# Shaping a nanobody against an N-acetyltransferase

Our target is an N-acetyltransferase from Candidatus Methanosuratincola, or possibly one domain of it. The site is a stretch of beta strands and neighboring loops, where hydrophobic side chains lie among polar and charged ones. Every structure and binding outcome we discuss is computed rather than measured.

Here is the target: MEVVNTGKAFTIRLSPRSSAELAYHTEMDLIFLDSTYVPKKFRGKGVGSRLVEAAISHAKENGLRVVPVCPFAAEYFKKHPEHNGMLAQ

And here is the starting nanobody: QVQLAESGGGLVQPGGSLRLSCSASGGIDSFLVVGWYRQAPGKQRELVASIYMSRADLTNYADSVKGRFTISRDNVEKRVYLEMNNLKPEDTAVYYCNAYSRMNSYWGQGTQVTVSS

Modelled complex:
């Protein structure tokens, strides 16, 4: 699954008419993970986690800290405490 | 623990105004960043506006609300406001307050805004 960064979202094309998306914005040295959408047919297959992981990699590359606004992203960090160092203080 | 409360929603005609308010049980000014998000039926929750609590001039707005909505804070009343002017039917949604600090993100229960003639 290739993740594309549009500048406003990390996206995964799932089929010709379906995409998953993690919408974000940046301000100062923070990246806010605002909303996660995975189409119902594609849920439970690691798509949402792949989106959050792409956001974390982007944050590392750009010196950003993460604010997990959306519940999916917040739960991801709870389940993966190895990434807690990336969270905004 | 932390409880966020939104108020100020309601029914208004197109072109009208509303002011939403968000407060927190331990004080909203203790958070790093506070934001307003909205979710219309059948749509994804989206950012509306956000404000840094240490620097009120550091704000961000969705393109769809720029020039019409203003986020601000009041250090005396310990509240964050969303002043919504020139409301459109497309602004109809449940509006949620979100506050982030110290590895935690908190949501309020939401307040309904309906813009209808």
């Amino acid at each position: 699954m290739e993740v594309v960064n549009t500048g406003k979202a990390f996206t995964i094309r799932l089929s010709p008419r379906s995409s998953a998306e993690l919408a974000y914005h940046t301000e100062m040295d923070l990246i806010f993970l605002d909303s996660t959408y995975v189409p119902k047919k594609f849920r439970g297959k690691g798509v949402g986690s792949r989106l959050v992981e792409a956001a974390i990699s982007h944050a590392k590359e750009n010196g950003l800290r993460v604010v997990p606004v959306c519940p999916f992203a917040a739960e991801y960090f709870k389940k993966h405490p190895e990434h807690n160092g990336m969270l905004a203080q | 623990q932390v409880q966020l409360a939104e108020s100020g929603g309601g029914l208004v005609q197109p072109g009208g105004s509303l002011r939403l308010s968000c407060s927190a049980s331990g004080g909203i000014d203790s958070f790093l960043v506070v934001g307003w998000y909205r979710q219309a039926p059948g749509k994804q929750r989206e950012l509306v506006a956000s404000i840094y609590m240490s620097r009120a001039d550091l704000t961000n707005y969705a393109d769809s609300v720029k020039g019409r909505f203003t986020i601000s804070r009041d250090n005396v009343e310990k509240r964050v406001y969303l002043e919504m002017n020139n409301l459109k039917p497309e602004d109809t949604a449940v509006y949620y307050c979100n506050a982030y600090s110290r590895m935690n993100s908190y949501w309020g229960q939401g307040t309904q805004v309906t813009v209808s003639s």

We number each chain sequentially, without an antibody numbering scheme. At the start, the binder's Val33 in CDR1 rests on target Phe32, CDR2 meets target Glu27, Met28 and Leu30, and Tyr100 in CDR3 lies against target Val67, Pro68 and Ala88. The framework also takes part. Each candidate is made from, and compared with, the best design so far, which we call the parent sequence.

## Leu58Glu

We begin in CDR2 with Leu58Glu, which is predicted to bind about as well as the parent sequence. The leucine lies against target Met28. Glutamate keeps that contact but brings its negative charge near target Glu27, apparently at little net cost. We keep leucine.

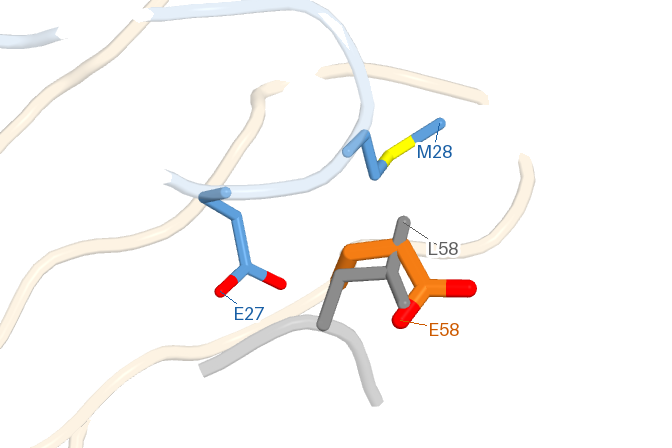
Leu58Glu beside target Glu27 and Met28, with the old side chain in gray, the new one in orange and target residues in blue. Throughout, dashed lines are the polar contacts of just the one model drawn; some don't hold up in repeat predictions, and the text doesn't count them.

## Met103Gly

In CDR3, Met103Gly is expected to help. Methionine leans on target Asn84 and Leu87, whereas glycine only grazes Leu87 and Ala88. Losing contact does not itself explain a gain; perhaps glycine's small size and flexible backbone let the loop settle more comfortably. This candidate becomes the parent sequence.

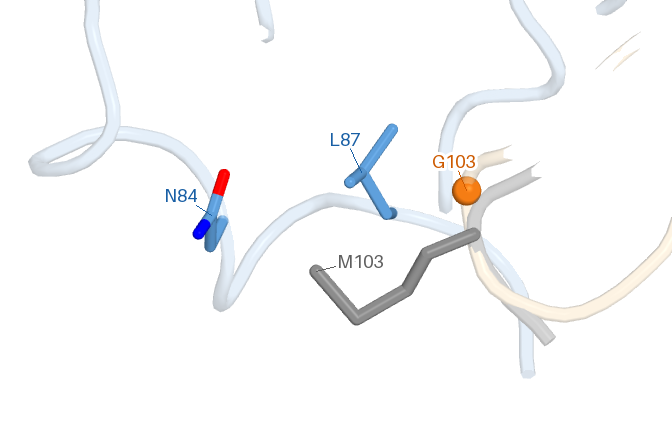
Met103Gly with target Asn84 and Leu87.

## Val33Pro and Asn104Thr

Pairing Val33Pro in CDR1 with Asn104Thr in CDR3 is strongly disfavored by the calculation. In the parent sequence, Val33 sits on target Phe32 and Asn104 brushes target Lys78. The candidate cannot be placed reliably on the target. Proline restricts the backbone and removes its amide hydrogen, which may distort CDR1, but we cannot separate the two mutations.

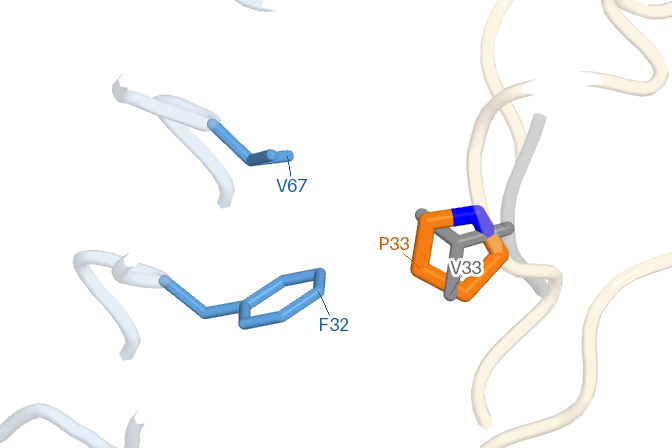
Val33Pro with target Phe32 and Val67.

## Gly103Phe and Asn104Thr

With Gly103Phe and Asn104Thr, the nanobody is predicted to bind worse. The new ring reaches target Leu87 and Gln89, while threonine finds no lasting partner. Nearby, the binder's Ser105 loses its hydrogen bond to the backbone of target Val69, suggesting that the pair shifts CDR3.

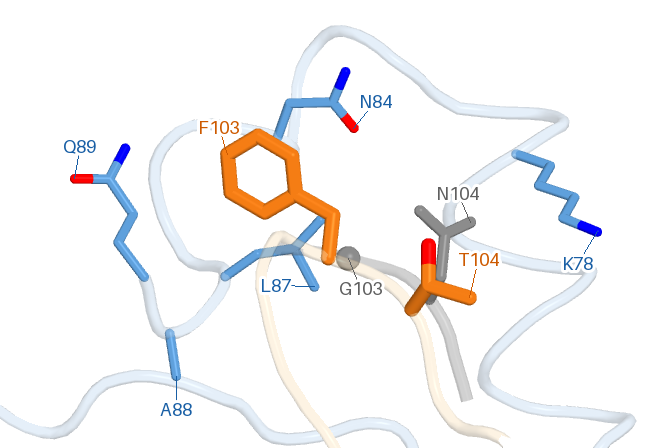
Gly103Phe and Asn104Thr near target Lys78, Leu87 and Gln89.

## Ser105Lys

Ser105Lys, alone in CDR3, is expected to hurt badly. Serine hydrogen-bonds to the backbone of target Val69; with lysine, the model finds no dependable binding arrangement. A plausible reading is that a position so close to the target's main chain has room for a small hydroxyl group but not a long side chain.

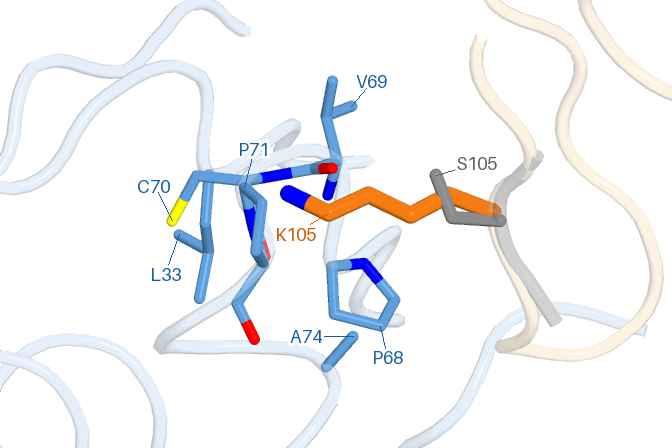
Ser105Lys laid onto the earlier design's pose, near target Pro68, Val69, Cys70 and Pro71.

## Val33Ile and Gly103Phe

The candidate carrying Val33Ile and Gly103Phe is much less likely to bind, by the model. Isoleucine keeps the contact with target Phe32 and adds Val67, and phenylalanine presses against target Asn84 and Leu87. The binder's Leu32 and Arg102 also pick up target Gln89 and Leu87, respectively. These gains do not explain the drop, and they warn us against equating more contact with better fit.

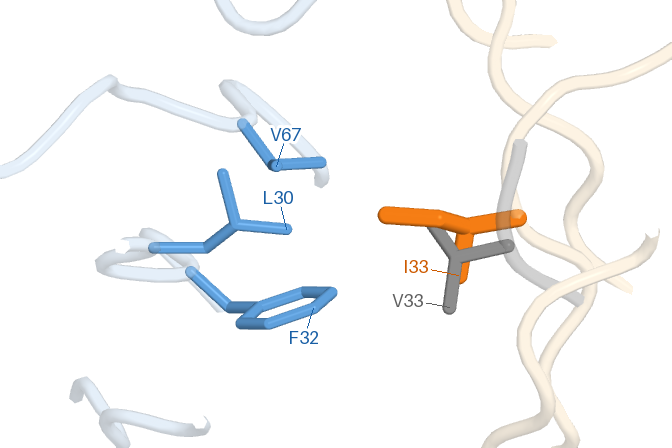
Val33Ile among target Leu30, Phe32 and Val67.

## Leu32Phe and Thr59Asn

Leu32Phe in CDR1 and Thr59Asn in CDR2 are together computed to be roughly neutral. Phenylalanine turns a glancing contact with target Leu30 into real packing, while position 59 still only skims target Glu27. Hydrogen bonds appear from binder Gln44 to target Ser35, and between the backbones of binder Arg102 and target Gln89, without evident benefit. The parent sequence stays.

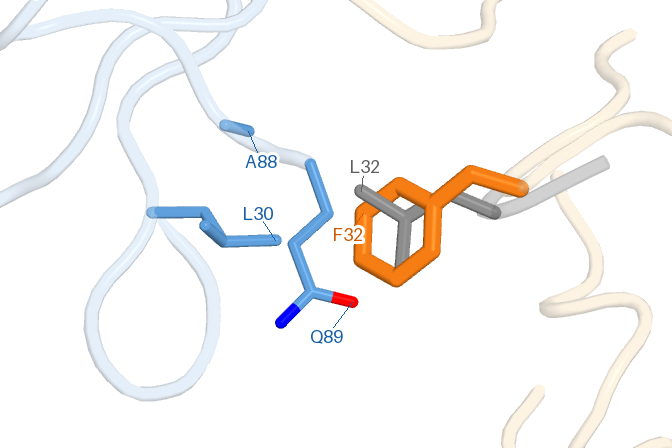
Leu32Phe with target Leu30, Ala88 and Gln89.

## Tyr100Met and Ser105Phe

The calculation heavily disfavors the CDR3 pair Tyr100Met and Ser105Phe. Tyrosine covers target Val67, Pro68 and Ala88 and hydrogen-bonds to the Ala88 backbone, while serine bonds to the backbone of target Val69. Neither replacement has a hydroxyl group, and no trustworthy complex emerges. Either mutation could be responsible.

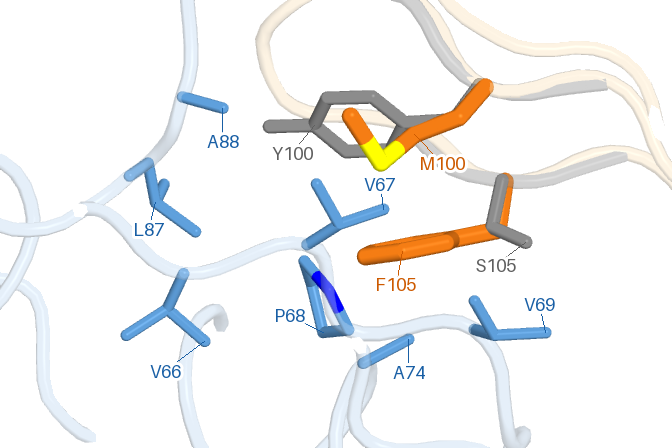
Tyr100Met and Ser105Phe laid onto the earlier design's pose, near target Val67, Pro68, Val69 and Ala88.

## Leu58Phe and Ser105Phe

Combining Leu58Phe with Ser105Phe gives a candidate predicted to bind far worse. Rings replace the leucine against target Met28 and the serine at target Val69, and the binder's placement becomes uncertain. Binder Tyr100 is intact this time, so suspicion falls on the shared Ser105Phe, although it is not isolated.

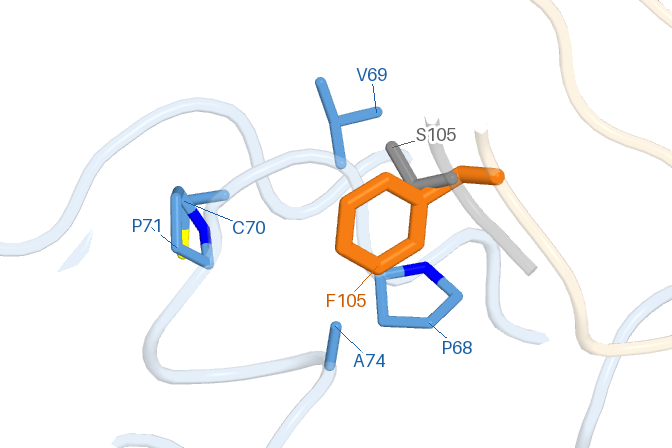
Ser105Phe near target Pro68, Val69, Pro71 and Ala74.

## Thr59Arg and Ser105Leu

Thr59Arg with Ser105Leu is computed to be very unfavorable. Arginine, like threonine, hardly engages target Glu27. Leucine lies against target Val69, but its side chain cannot form serine's hydrogen bond. That exchange looks like the likelier cause.

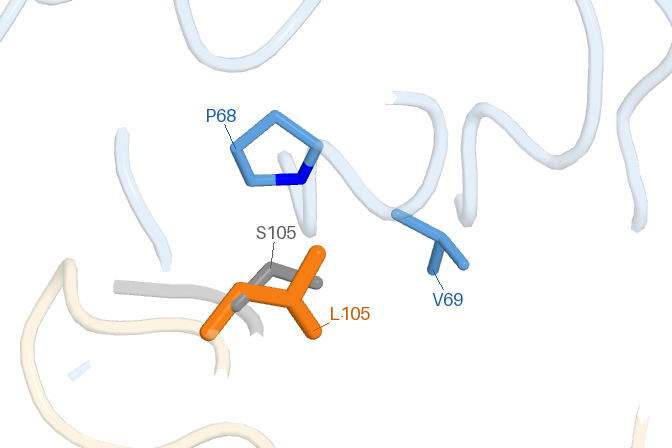
Ser105Leu with target Pro68 and Val69.

## Tyr52Ile and Asn104Asp

Tyr52Ile in CDR2 and Asn104Asp in CDR3 make the nanobody more likely to bind, by the model. Where tyrosine rests on target Leu30, isoleucine meets Glu27. Aspartate, about the size of asparagine but negatively charged, turns a faint contact with target Lys78 into a salt bridge.

The neighbors adjust too: binder Ser50 hydrogen-bonds to target His25, binder Asn60 bonds to target Glu27, and binder Leu58 closes against that same glutamate. The gain may come from the charge pairing, a better seated CDR2, or both. We carry both mutations forward.

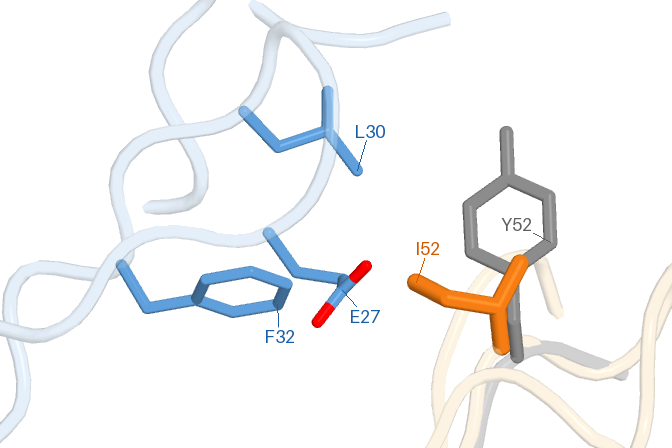
Tyr52Ile with target Glu27, Leu30 and Phe32.

## Gly103Phe and Asp104Asn

On this new parent sequence, Gly103Phe with Asp104Asn is expected to hurt greatly. The salt bridge to target Lys78 disappears, and both new side chains merely brush that lysine. Farther away, binder Ser50 loses its bond to target His25, and binder Asn60 switches from target Glu27 to His25. Added bulk and lost charge may both contribute.

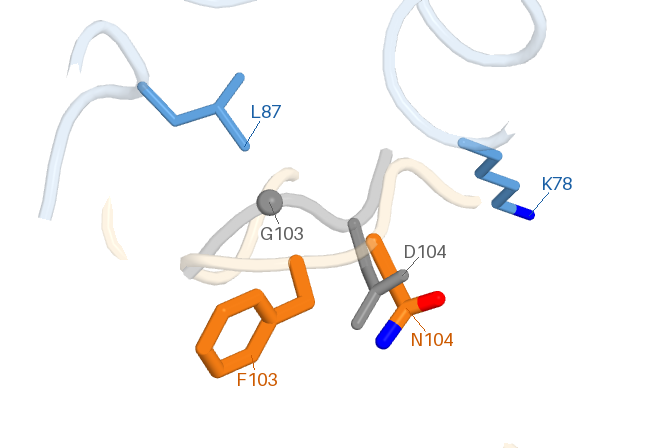
Gly103Phe and Asp104Asn with target Lys78 and Leu87.

## Ser105Leu

By itself, Ser105Leu is strongly disfavored by the calculation. In this parent sequence, serine makes only light contact with target Pro68 and Val69. Leucine packs against Val69, and binder Asn60 loses its bond to target Glu27. Notice that serine has no hydrogen bond to the target to lose here, which suggests that size matters in its own right.

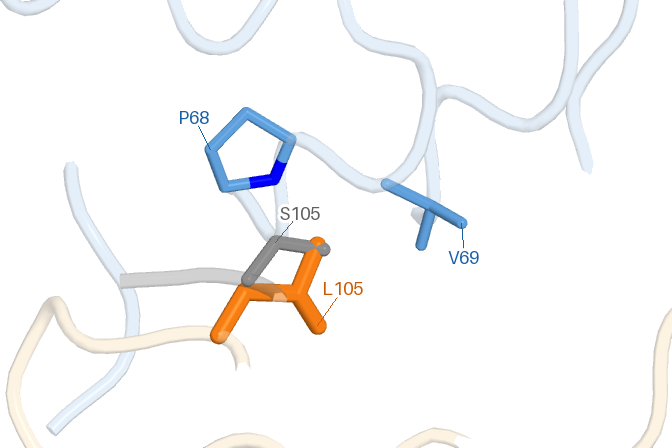
Ser105Leu beside target Pro68 and Val69.

## Gly103His

The Gly103His candidate is predicted to bind worse. Histidine reaches target Asn84 and Leu87, much as the original methionine does, and the bond from binder Asn60 to target Glu27 is lost. This single mutation supports the idea that the loop sits better without a large side chain here.

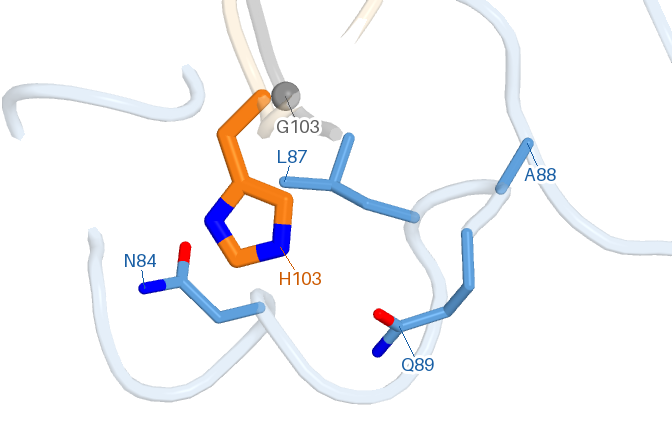
Gly103His with target Asn84, Leu87, Ala88 and Gln89.

## Arg102Tyr and Ser105Trp

Arg102Tyr and Ser105Trp, both in CDR3, are computed to be highly unfavorable together. Arginine scarcely reaches target Ala88, whereas tyrosine lies on Leu87 and Gln89. Tryptophan covers target Val67 and Val69 and hydrogen-bonds to the Pro68 backbone.

But look at the framework. The binder's Tyr37 loses its hydrogen bond and packing with target Asp34, and binder Gln44 leaves the target's own Tyr37. The larger rings may gain their contacts by levering the framework away.

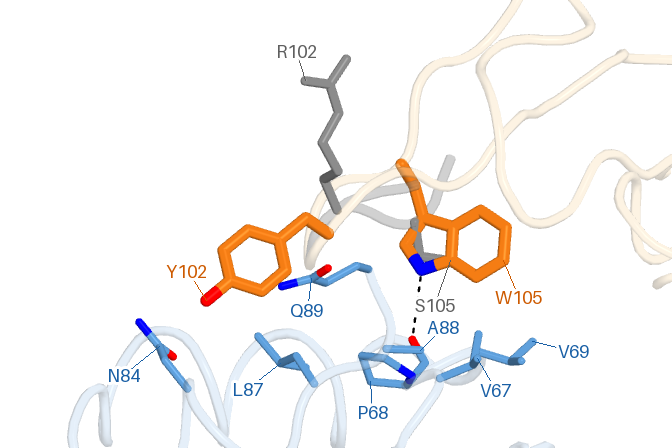
Ser105Trp and Arg102Tyr near target Val67, Pro68, Val69, Leu87 and Gln89.

## Arg55Lys and Gly103Lys

By the model, binding becomes less likely with Arg55Lys in CDR2 and Gly103Lys in CDR3. Neither residue at 55 holds a contact with the target. Lys103 rests on target Leu87, and binder Asn60 again loses its bond to target Glu27. This fits a cost for bulk at 103, though Arg55Lys may contribute.

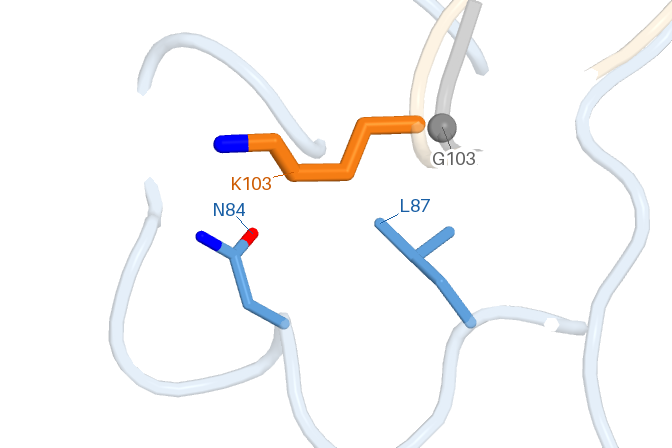
Gly103Lys with target Asn84 and Leu87.

## Ala56Pro and Ser101Arg

Ala56Pro in CDR2 with Ser101Arg in CDR3 is favored by the calculation. Neither position touches the target consistently, before or after, so contacts do not explain the result. Proline might stiffen CDR2, and arginine might alter loop shape or longer-range electrostatics, but these are guesses. Both mutations are kept.

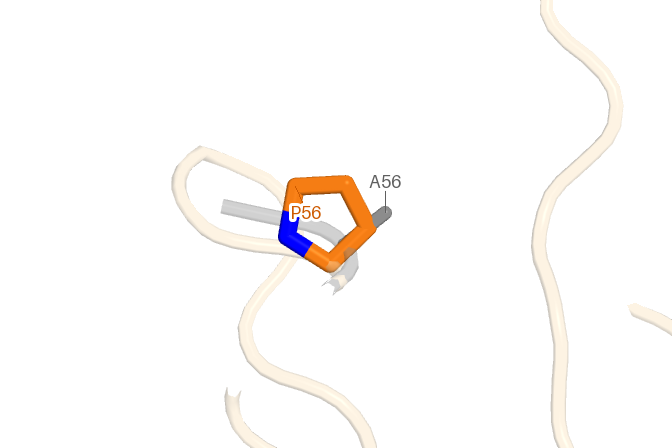
Ala56Pro, with no target residue close enough to be drawn.

## The resulting design

That candidate is our best overall. It carries Tyr52Ile, Ala56Pro, Ser101Arg, Met103Gly and Asn104Asp, and it is predicted to bind far better than the starting nanobody.

Here is its sequence: QVQLAESGGGLVQPGGSLRLSCSASGGIDSFLVVGWYRQAPGKQRELVASIIMSRPDLTNYADSVKGRFTISRDNVEKRVYLEMNNLKPEDTAVYYCNAYRRGDSYWGQGTQVTVSS

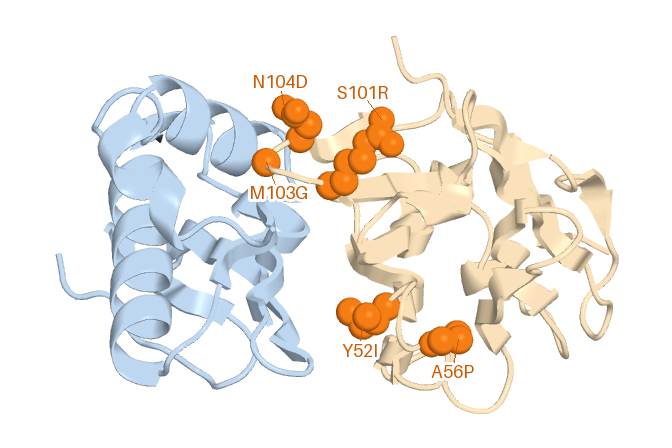
The whole final complex, with the target in pale blue, the binder in pale orange and the side chains that differ from the start as orange spheres.

## What this target wants from a binder

The predictions favor an interface shared between loops and framework. In the loops, the binder's aromatic Tyr100 covers target Val67, Pro68 and Ala88 and bonds to the Ala88 backbone, while its compact Val33 meets target Phe32. Replacing either is disfavored, though we only see those mutations in pairs.

In the framework, binder Tyr37 hydrogen-bonds to target Asp34 and joins binder Trp107 against target Val69. Binder Leu47 lies on target His25 and Asp34, binder Gln44 meets target Tyr37, and binder Asp63 forms a salt bridge with target Lys8. These positions are never varied, so our case for them rests on modelled contacts.

Around target His25, Glu27 and Met28, the favored binder offers aliphatic side chains at 52 and 58 and small hydrogen-bonding ones at 50 and 60. Aspartate at 104 is favored together with Ile52, although its salt bridge to target Lys78 is not among the final design's main contacts. Pro56 and Arg101 are likewise favored as a pair.

Above all, the predictions favor keeping the binder small at two CDR3 positions, with glycine at 103 and serine at 105. They argue against bulky side chains there, whether hydrophobic or charged, and against new loop contacts that come at the expense of those the framework already makes.